# Mutating a minibinder against a molybdopterin synthase subunit

The starting design is a 66-residue minibinder with two helices, set against the catalytic subunit of molybdopterin synthase from Kickxellaceae.

Target: MAEKRMEDHACCAHQLPPDYVPAHHADASEDYDHFLISAEPLSLDRACALVRSDAAGAISTFEGTTRGTFDGKRVVRLEYEAYEPMAKKEWLKIVQEARSKYHLLGTVMHHRIGEVAAGQTSVIVAASSAHRADALGAVHFLIDSLKARLPVWKKELLDDGTDTWKQNEPADMATHQPAAAPQ

Starting binder: MALLSLRFSPDMTDEEREQAVKDQYDFFMEQLEEFGGSEEEYEEGKRLIEKPYEEYMEMVEEIKNQ

Predicted complex (target, then binder):
Amino acid sequence: MAEKRMEDHACCAHQLPPDYVPAHHADASEDYDHFLISAEPLSLDRACALVRSDAAGAISTFEGTTRGTFDGKRVVRLEYEAYEPMAKKEWLKIVQEARSKYHLLGTVMHHRIGEVAAGQTSVIVAASSAHRADALGAVHFLIDSLKARLPVWKKELLDDGTDTWKQNEPADMATHQPAAAPQ
Amino acid sequence: MALLSLRFSPDMTDEEREQAVKDQYDFFMEQLEEFGGSEEEYEEGKRLIEKPYEEYMEMVEEIKNQ
């Protein structure tokens, strides 16, 4: 049974009861912060298992999936490439930032590489926390940060074998900001 | 801002598309230099960053020739 006082003072280790379970971890660590780049299909259940804890009151998740179509064009697949050593280092930096903002137990990021067919999952992010607001806020922060900073590249291939211009026509841009976007 | 995949809008000029590709390349090359891995790791990272750069530059050229 965790005391409420210990959640408020996460670094107060000298007063831990014998059965205390920490409410969060302040520093990034491979023990709590999981990273995977894989050519195999991803599993939300496996990702959630890595962050599950009896101290958690919430697990928040995000799955990035491949859209199958946009107006007159069909997306056949995405091809992902990543530089894993650099991505892992940058991910741990992002996680440390998340832990400075949110009270988190575990985090996980699984990213698929290679061919990802329409409808399949390309990325999973999850975070666990004693508190729902921290879990939800962290996943939002983690996804935005990962998309901005991780060395993972995406190439869209259409079913008509179209050239690069058609691959970049605004399936995402038309739905993203129709009125005010500077795109 | 660096994105992992670039998207070109119909409103972009050829110069703007070219600059976006160069900015992404520079962003990840700077990150690779800061990474500080072994010589083998640096060369692999450079190859992986150069591949999308070359592909995006081909896209820019194809758009110019429409």

Residues numbered above 66 belong to the target, and all mutations are in the binder. From helix 1, Phe27 rests on Arg149, Phe28 on Leu150, Pro151 and Trp153, and Gln31, Leu32 and Phe35 gather around Met86. Helix 2 runs past Tyr83 and Trp153, with salt bridges from Lys51 to Glu81 and from Glu55 to Lys155.

Every structure here, like every gain, loss or tie, is computed rather than measured.

## Gln24→Asn

Gln24, in helix 1, grazes Trp153. Is Gln24→Asn one to keep, cut or shrug at?

Shrug: predicted binding is flat, and the starting design remains the running best. The pose shifts and the shorter amide has no steady contact, so that light touch seems dispensable.

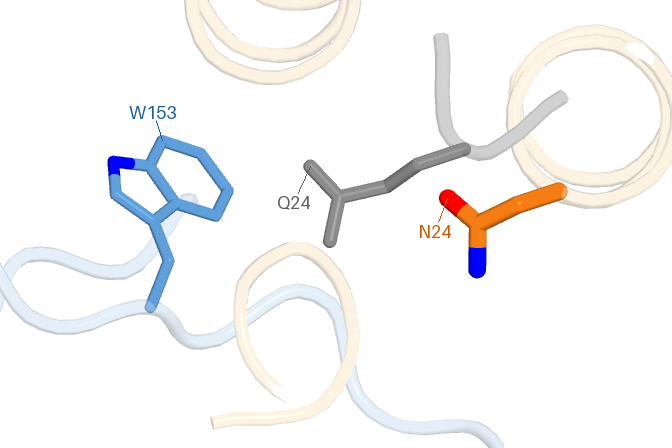
Gln24→Asn beside Trp153, with the old side chain gray, the new one orange and target residues blue. Throughout, dashed lines are the polar contacts of just the one model drawn; the text counts only contacts that most of the models share.

## Met59→Gln

Met59, in helix 2, has no steady target contact. Does Met59→Gln make a better or a worse binder?

Neither; the mutant is predicted to be comparable and is set aside. Glutamine finds no partner either, which probably explains the tie.

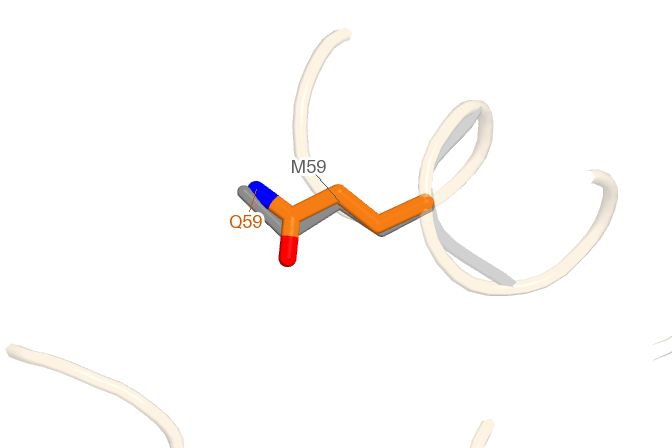
Met59→Gln, with the old binder laid onto the new pose and no target residue near enough to draw.

## Pro52→Ala

Pro52, in helix 2, packs against Trp153. Where does Pro52→Ala belong: stronger, weaker or unchanged?

Stronger, by prediction, and it becomes the running best. Alanine still meets Trp153, while the pose shifts and Glu55 gains contact with Trp165. Proline lacks the backbone NH that a helix uses for hydrogen bonding, so replacing it may let this stretch settle.

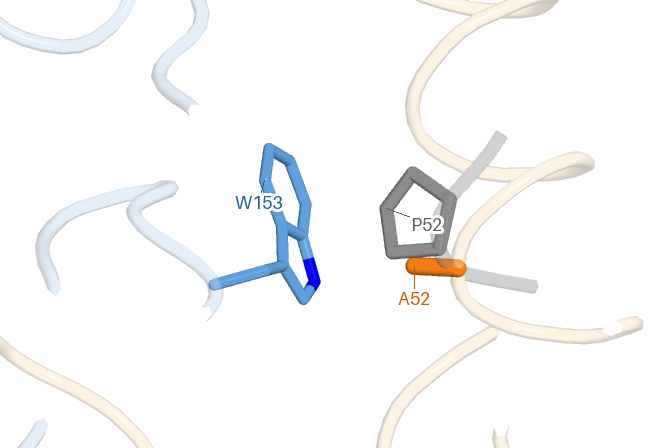
Pro52→Ala beside Trp153.

## Gln31→His

Gln31, in helix 1, lies against Met86 and Glu90 and hydrogen-bonds to the backbone of Arg149. How does Gln31→His affect binding?

Negatively, the prediction says, so glutamine stays. The mutant cannot be placed on the target with confidence, leaving its contacts unknown. A rigid ring may be unable to reproduce the amide's reach and geometry.

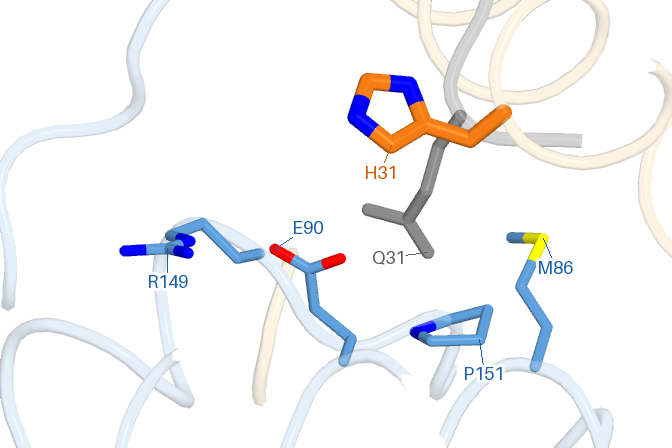
Gln31→His with Met86, Glu90, Arg149 and Pro151.

## Leu4→Ala

Leu4, in the N-terminal loop, brushes Lys147 and Val152. Does Leu4→Ala tighten or loosen the modelled complex?

It tightens the modelled complex and joins the running best. In a shifted pose, alanine lightly touches those residues plus Ala148 and Leu150. Less bulk may let the loop lie closer.

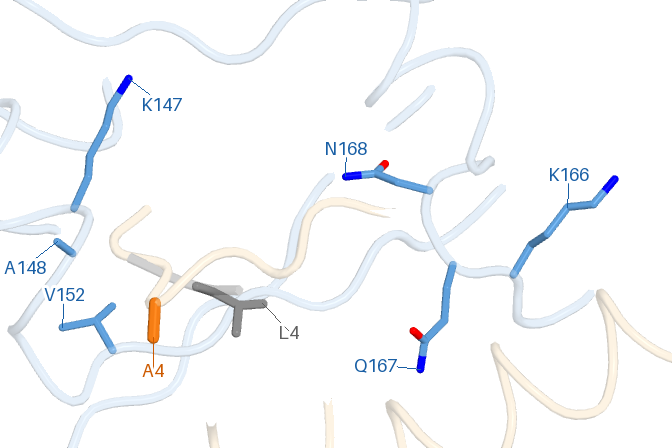
Leu4→Ala near Lys147, Ala148 and Val152.

## Ala52→Ser

Ala52 sits against Trp153. What is the call on Ala52→Ser: keep, cut or indifferent?

Indifferent; computed binding is level, and alanine stays. Serine retains the packing and adds a hydrogen bond to Trp153, which may only repay the cost of taking its hydroxyl out of water.

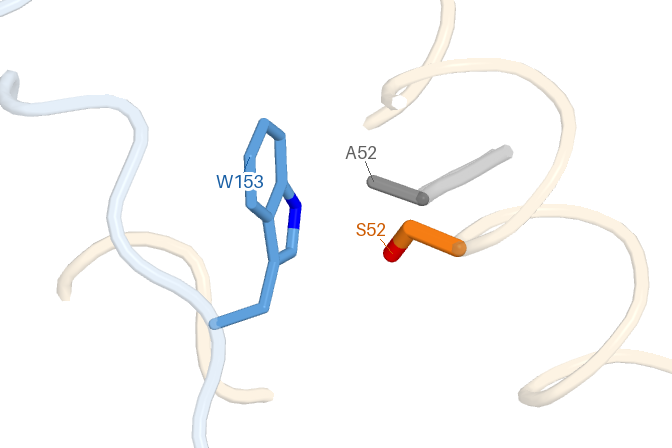
Ala52→Ser beside Trp153.

## Ala2→Ile

Ala2, near the tip of the chain, makes no lasting contact. Is the binder better or worse for Ala2→Ile?

It is expected to be much the same, so the mutation is left out. Isoleucine skims Ala148 and Arg7 meets Asn168 as the pose moves, apparently too little to matter.

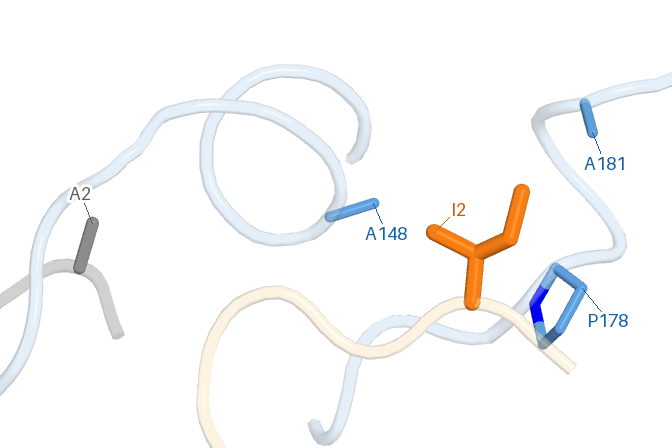
Ala2→Ile near Ala148, Pro178 and Ala181, with the old binder laid onto the new pose.

## Gln24→Ile

Gln24 has only its faint contact with Trp153. Should Gln24→Ile be filed under stronger, weaker or no change?

Far weaker in the prediction, and it is dropped. Isoleucine packs on Gln177 in the target's tail, and Tyr56 reaches Trp153, but Phe27 loses Arg149. Since asparagine is tolerated here, the hydrophobic, branched side chain may be favoring a poorer pose.

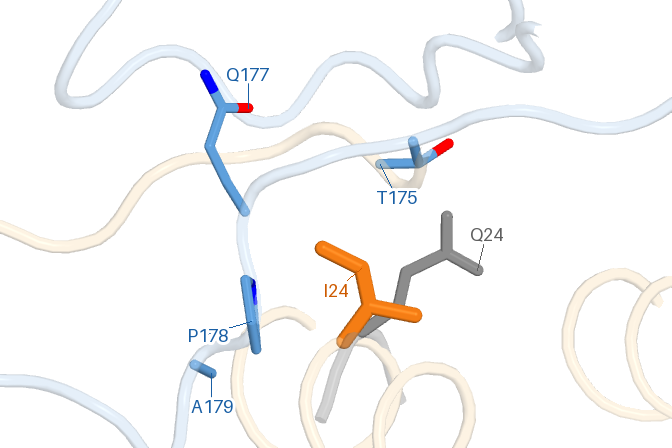
Gln24→Ile near Thr175, Gln177, Pro178 and Ala179, with the old binder laid onto the new pose.

## Glu41→Ser

Glu41, in helix 2, hydrogen-bonds to Tyr83 through its backbone. How would you describe the impact of Glu41→Ser?

Strongly negative, as computed, so glutamate stays. Serine keeps that bond and adds another to Tyr83. The pose shifts, with Leu32 meeting Tyr83 and the backbone of Glu34 bonding to Lys89. These added contacts do not explain the loss.

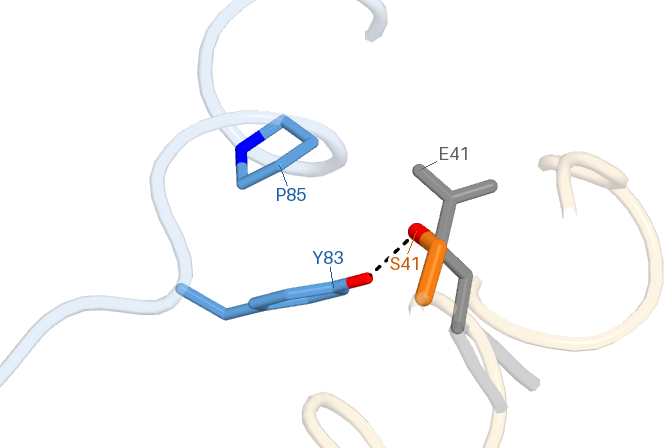
Glu41→Ser with Tyr83 and Pro85.

## Gln31→Ala

Gln31 links Met86, Glu90 and the Arg149 backbone. In the model, is the complex tighter or looser with Gln31→Ala?

The modelled complex is much looser, and the mutant is discarded. Alanine retains only Met86, giving up Glu90 and the hydrogen bond. Together with the histidine result, this suggests that glutamine's length and amide both suit the site.

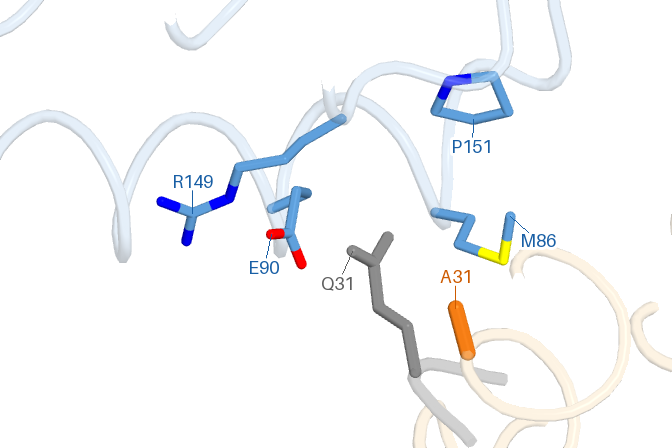
Gln31→Ala with Met86, Glu90, Arg149 and Pro151.

## Phe27→Tyr

Phe27, in helix 1, leans on Arg149. Keep Phe27→Tyr, cut it, or call it even?

Even: predicted binding holds steady, and phenylalanine stays. Tyrosine leans on the same arginine, so the aromatic ring is probably what counts.

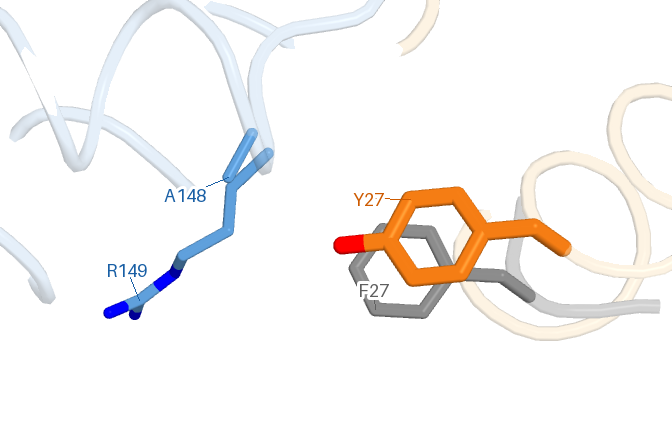
Phe27→Tyr beside Ala148 and Arg149.

## Pro10→Ser and Leu48→Val

Pro10, in the loop, has no stable contact, while Leu48, in helix 2, packs against Tyr83. Do Pro10→Ser and Leu48→Val together make a better or a worse binder?

A better one, by prediction, and both enter the running best. Ser10 grazes Asp71, and Val48 meets both Tyr83 and Trp153. In the shifted pose, Arg7 forms a salt bridge with Glu156 and Tyr56 packs on Trp153. A more flexible loop or a closer helix could be responsible; neither mutation is tested alone.

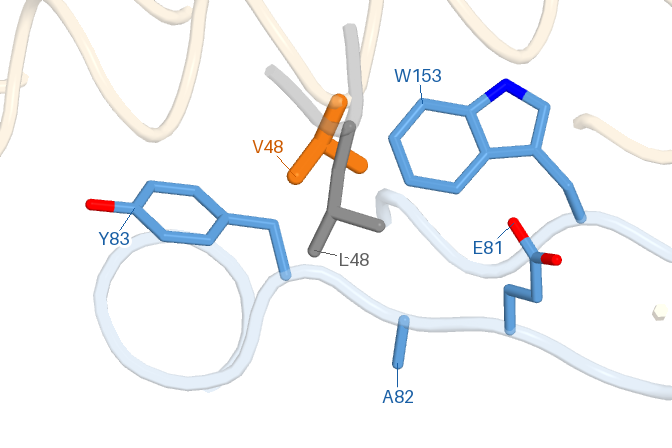
Leu48→Val with Glu81, Ala82, Tyr83 and Trp153.

## Ser9→Ile

Ser9, in the loop, has no steady hold on the target. Which bin takes Ser9→Ile: stronger, weaker or no change?

Weaker, as modelled, so serine stays. The pose moves, but isoleucine makes no steady contact either. The contacts offer no explanation, though the loop may prefer a small polar residue.

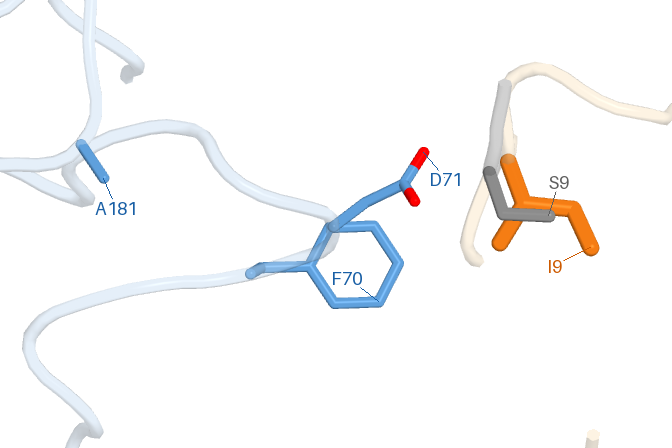
Ser9→Ile near Phe70, Asp71 and Ala181.

## Glu62→Ser

Glu62, late in helix 2, has no consistent partner in the running best. What does Glu62→Ser do to binding?

Very little, the prediction suggests, and it is not adopted. Serine also stays clear of the target, so this charge seems unimportant.

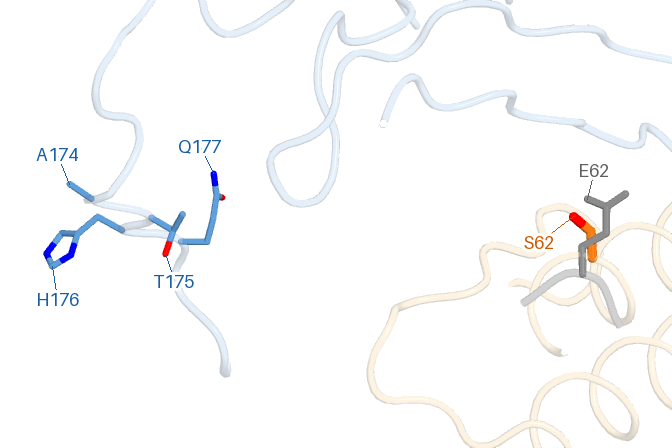
Glu62→Ser near Ala174, Thr175, His176 and Gln177.

## Ala52→His

Ala52 touches just Trp153. Does Ala52→His tighten or loosen the computed complex?

It tightens the computed complex and is carried forward. Histidine packs against Trp153 and Glu81 and hydrogen-bonds to Glu81 and Lys155. Glu55 gains packing and a salt bridge with Lys155, and Phe28 reaches Met86. Able to both donate and accept hydrogen bonds, the ring probably links charged neighbors that alanine and serine are too short to reach.

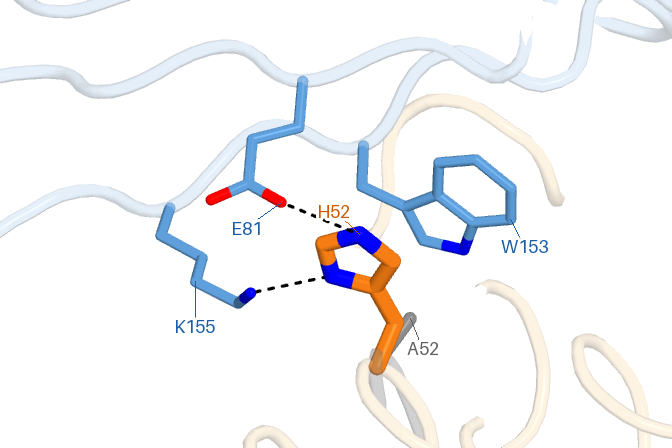
Ala52→His with Glu81, Trp153 and Lys155.

## Ala4→Thr

Ala4 now skims Leu146 through Leu150, along with Val152 and Trp153. Is Ala4→Thr a keep, a cut or a toss-up?

A toss-up in predicted binding, so alanine stays. Threonine packs on Lys147 and Ser5 meets Lys154, perhaps trading scattered light contacts for firmer local ones of similar worth.

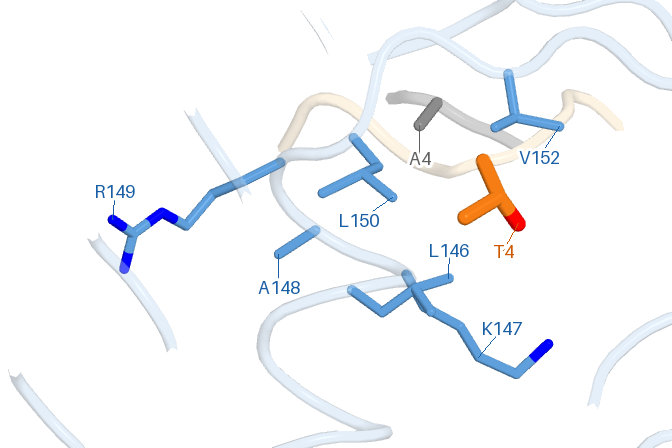
Ala4→Thr near Leu146 through Leu150 and Val152.

## Ala2→Ser

Ala2 now brushes Lys147 and Ala148. Does Ala2→Ser leave the binder better or worse?

Neither, by prediction, and the running best stands. Serine hydrogen-bonds to the backbone of Lys147, but such a bond at a mobile chain end is probably worth little.

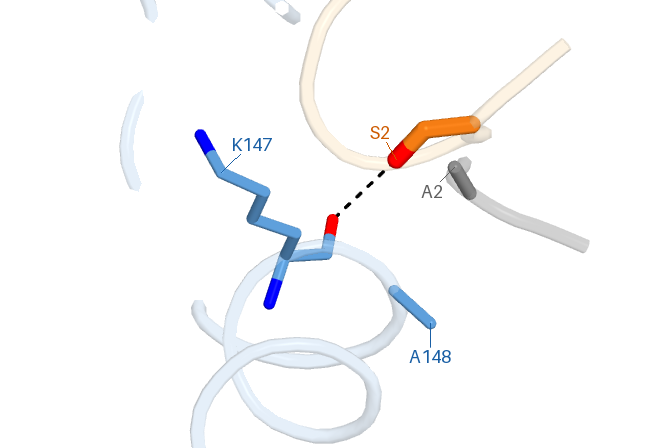
Ala2→Ser beside Lys147 and Ala148.

## The overall best design

The best design carries Leu4→Ala, Pro10→Ser, Leu48→Val and Ala52→His, the last replacing the original proline. It is predicted to bind far better than the start, with a confidently modelled interface.

Final binder: MALASLRFSSDMTDEEREQAVKDQYDFFMEQLEEFGGSEEEYEEGKRVIEKHYEEYMEMVEEIKNQ

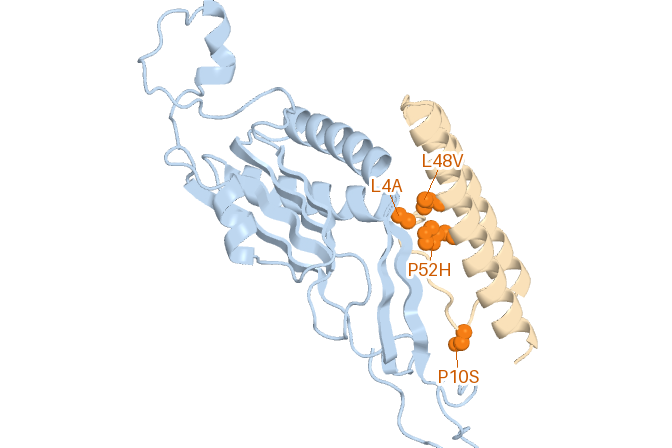
The whole final complex, with the target pale blue, the binder pale orange and side chains that differ from the start as orange spheres.

## What does this target want from a binder?

The predictions favor hydrophobic cover for the target's Met86, Tyr83 and Trp153, supplied by Phe28, Leu32, Phe35, Val48, Ile49 and Tyr56, most of which are untested by mutation. They also favor an aromatic ring at binder position 27 against Arg149, glutamine at 31 to reach the Arg149 backbone, and histidine at 52 between Glu81 and Lys155.

Around that core, Lys51, Glu55 and Arg7 pair with the target's Glu81, Lys155 and Glu156, and Ser10 hydrogen-bonds to Asp71 in the final model. Position 4 does better with alanine or threonine than with leucine, while positions 2, 59 and 62 tolerate the changes tried.

The predictions disfavor proline at 52, isoleucine at 9 or 24, serine in place of Glu41, and histidine or alanine in place of Gln31. An extra hydrogen bond is not enough by itself: serine adds one at positions 2, 41 and 52 without improving predicted binding.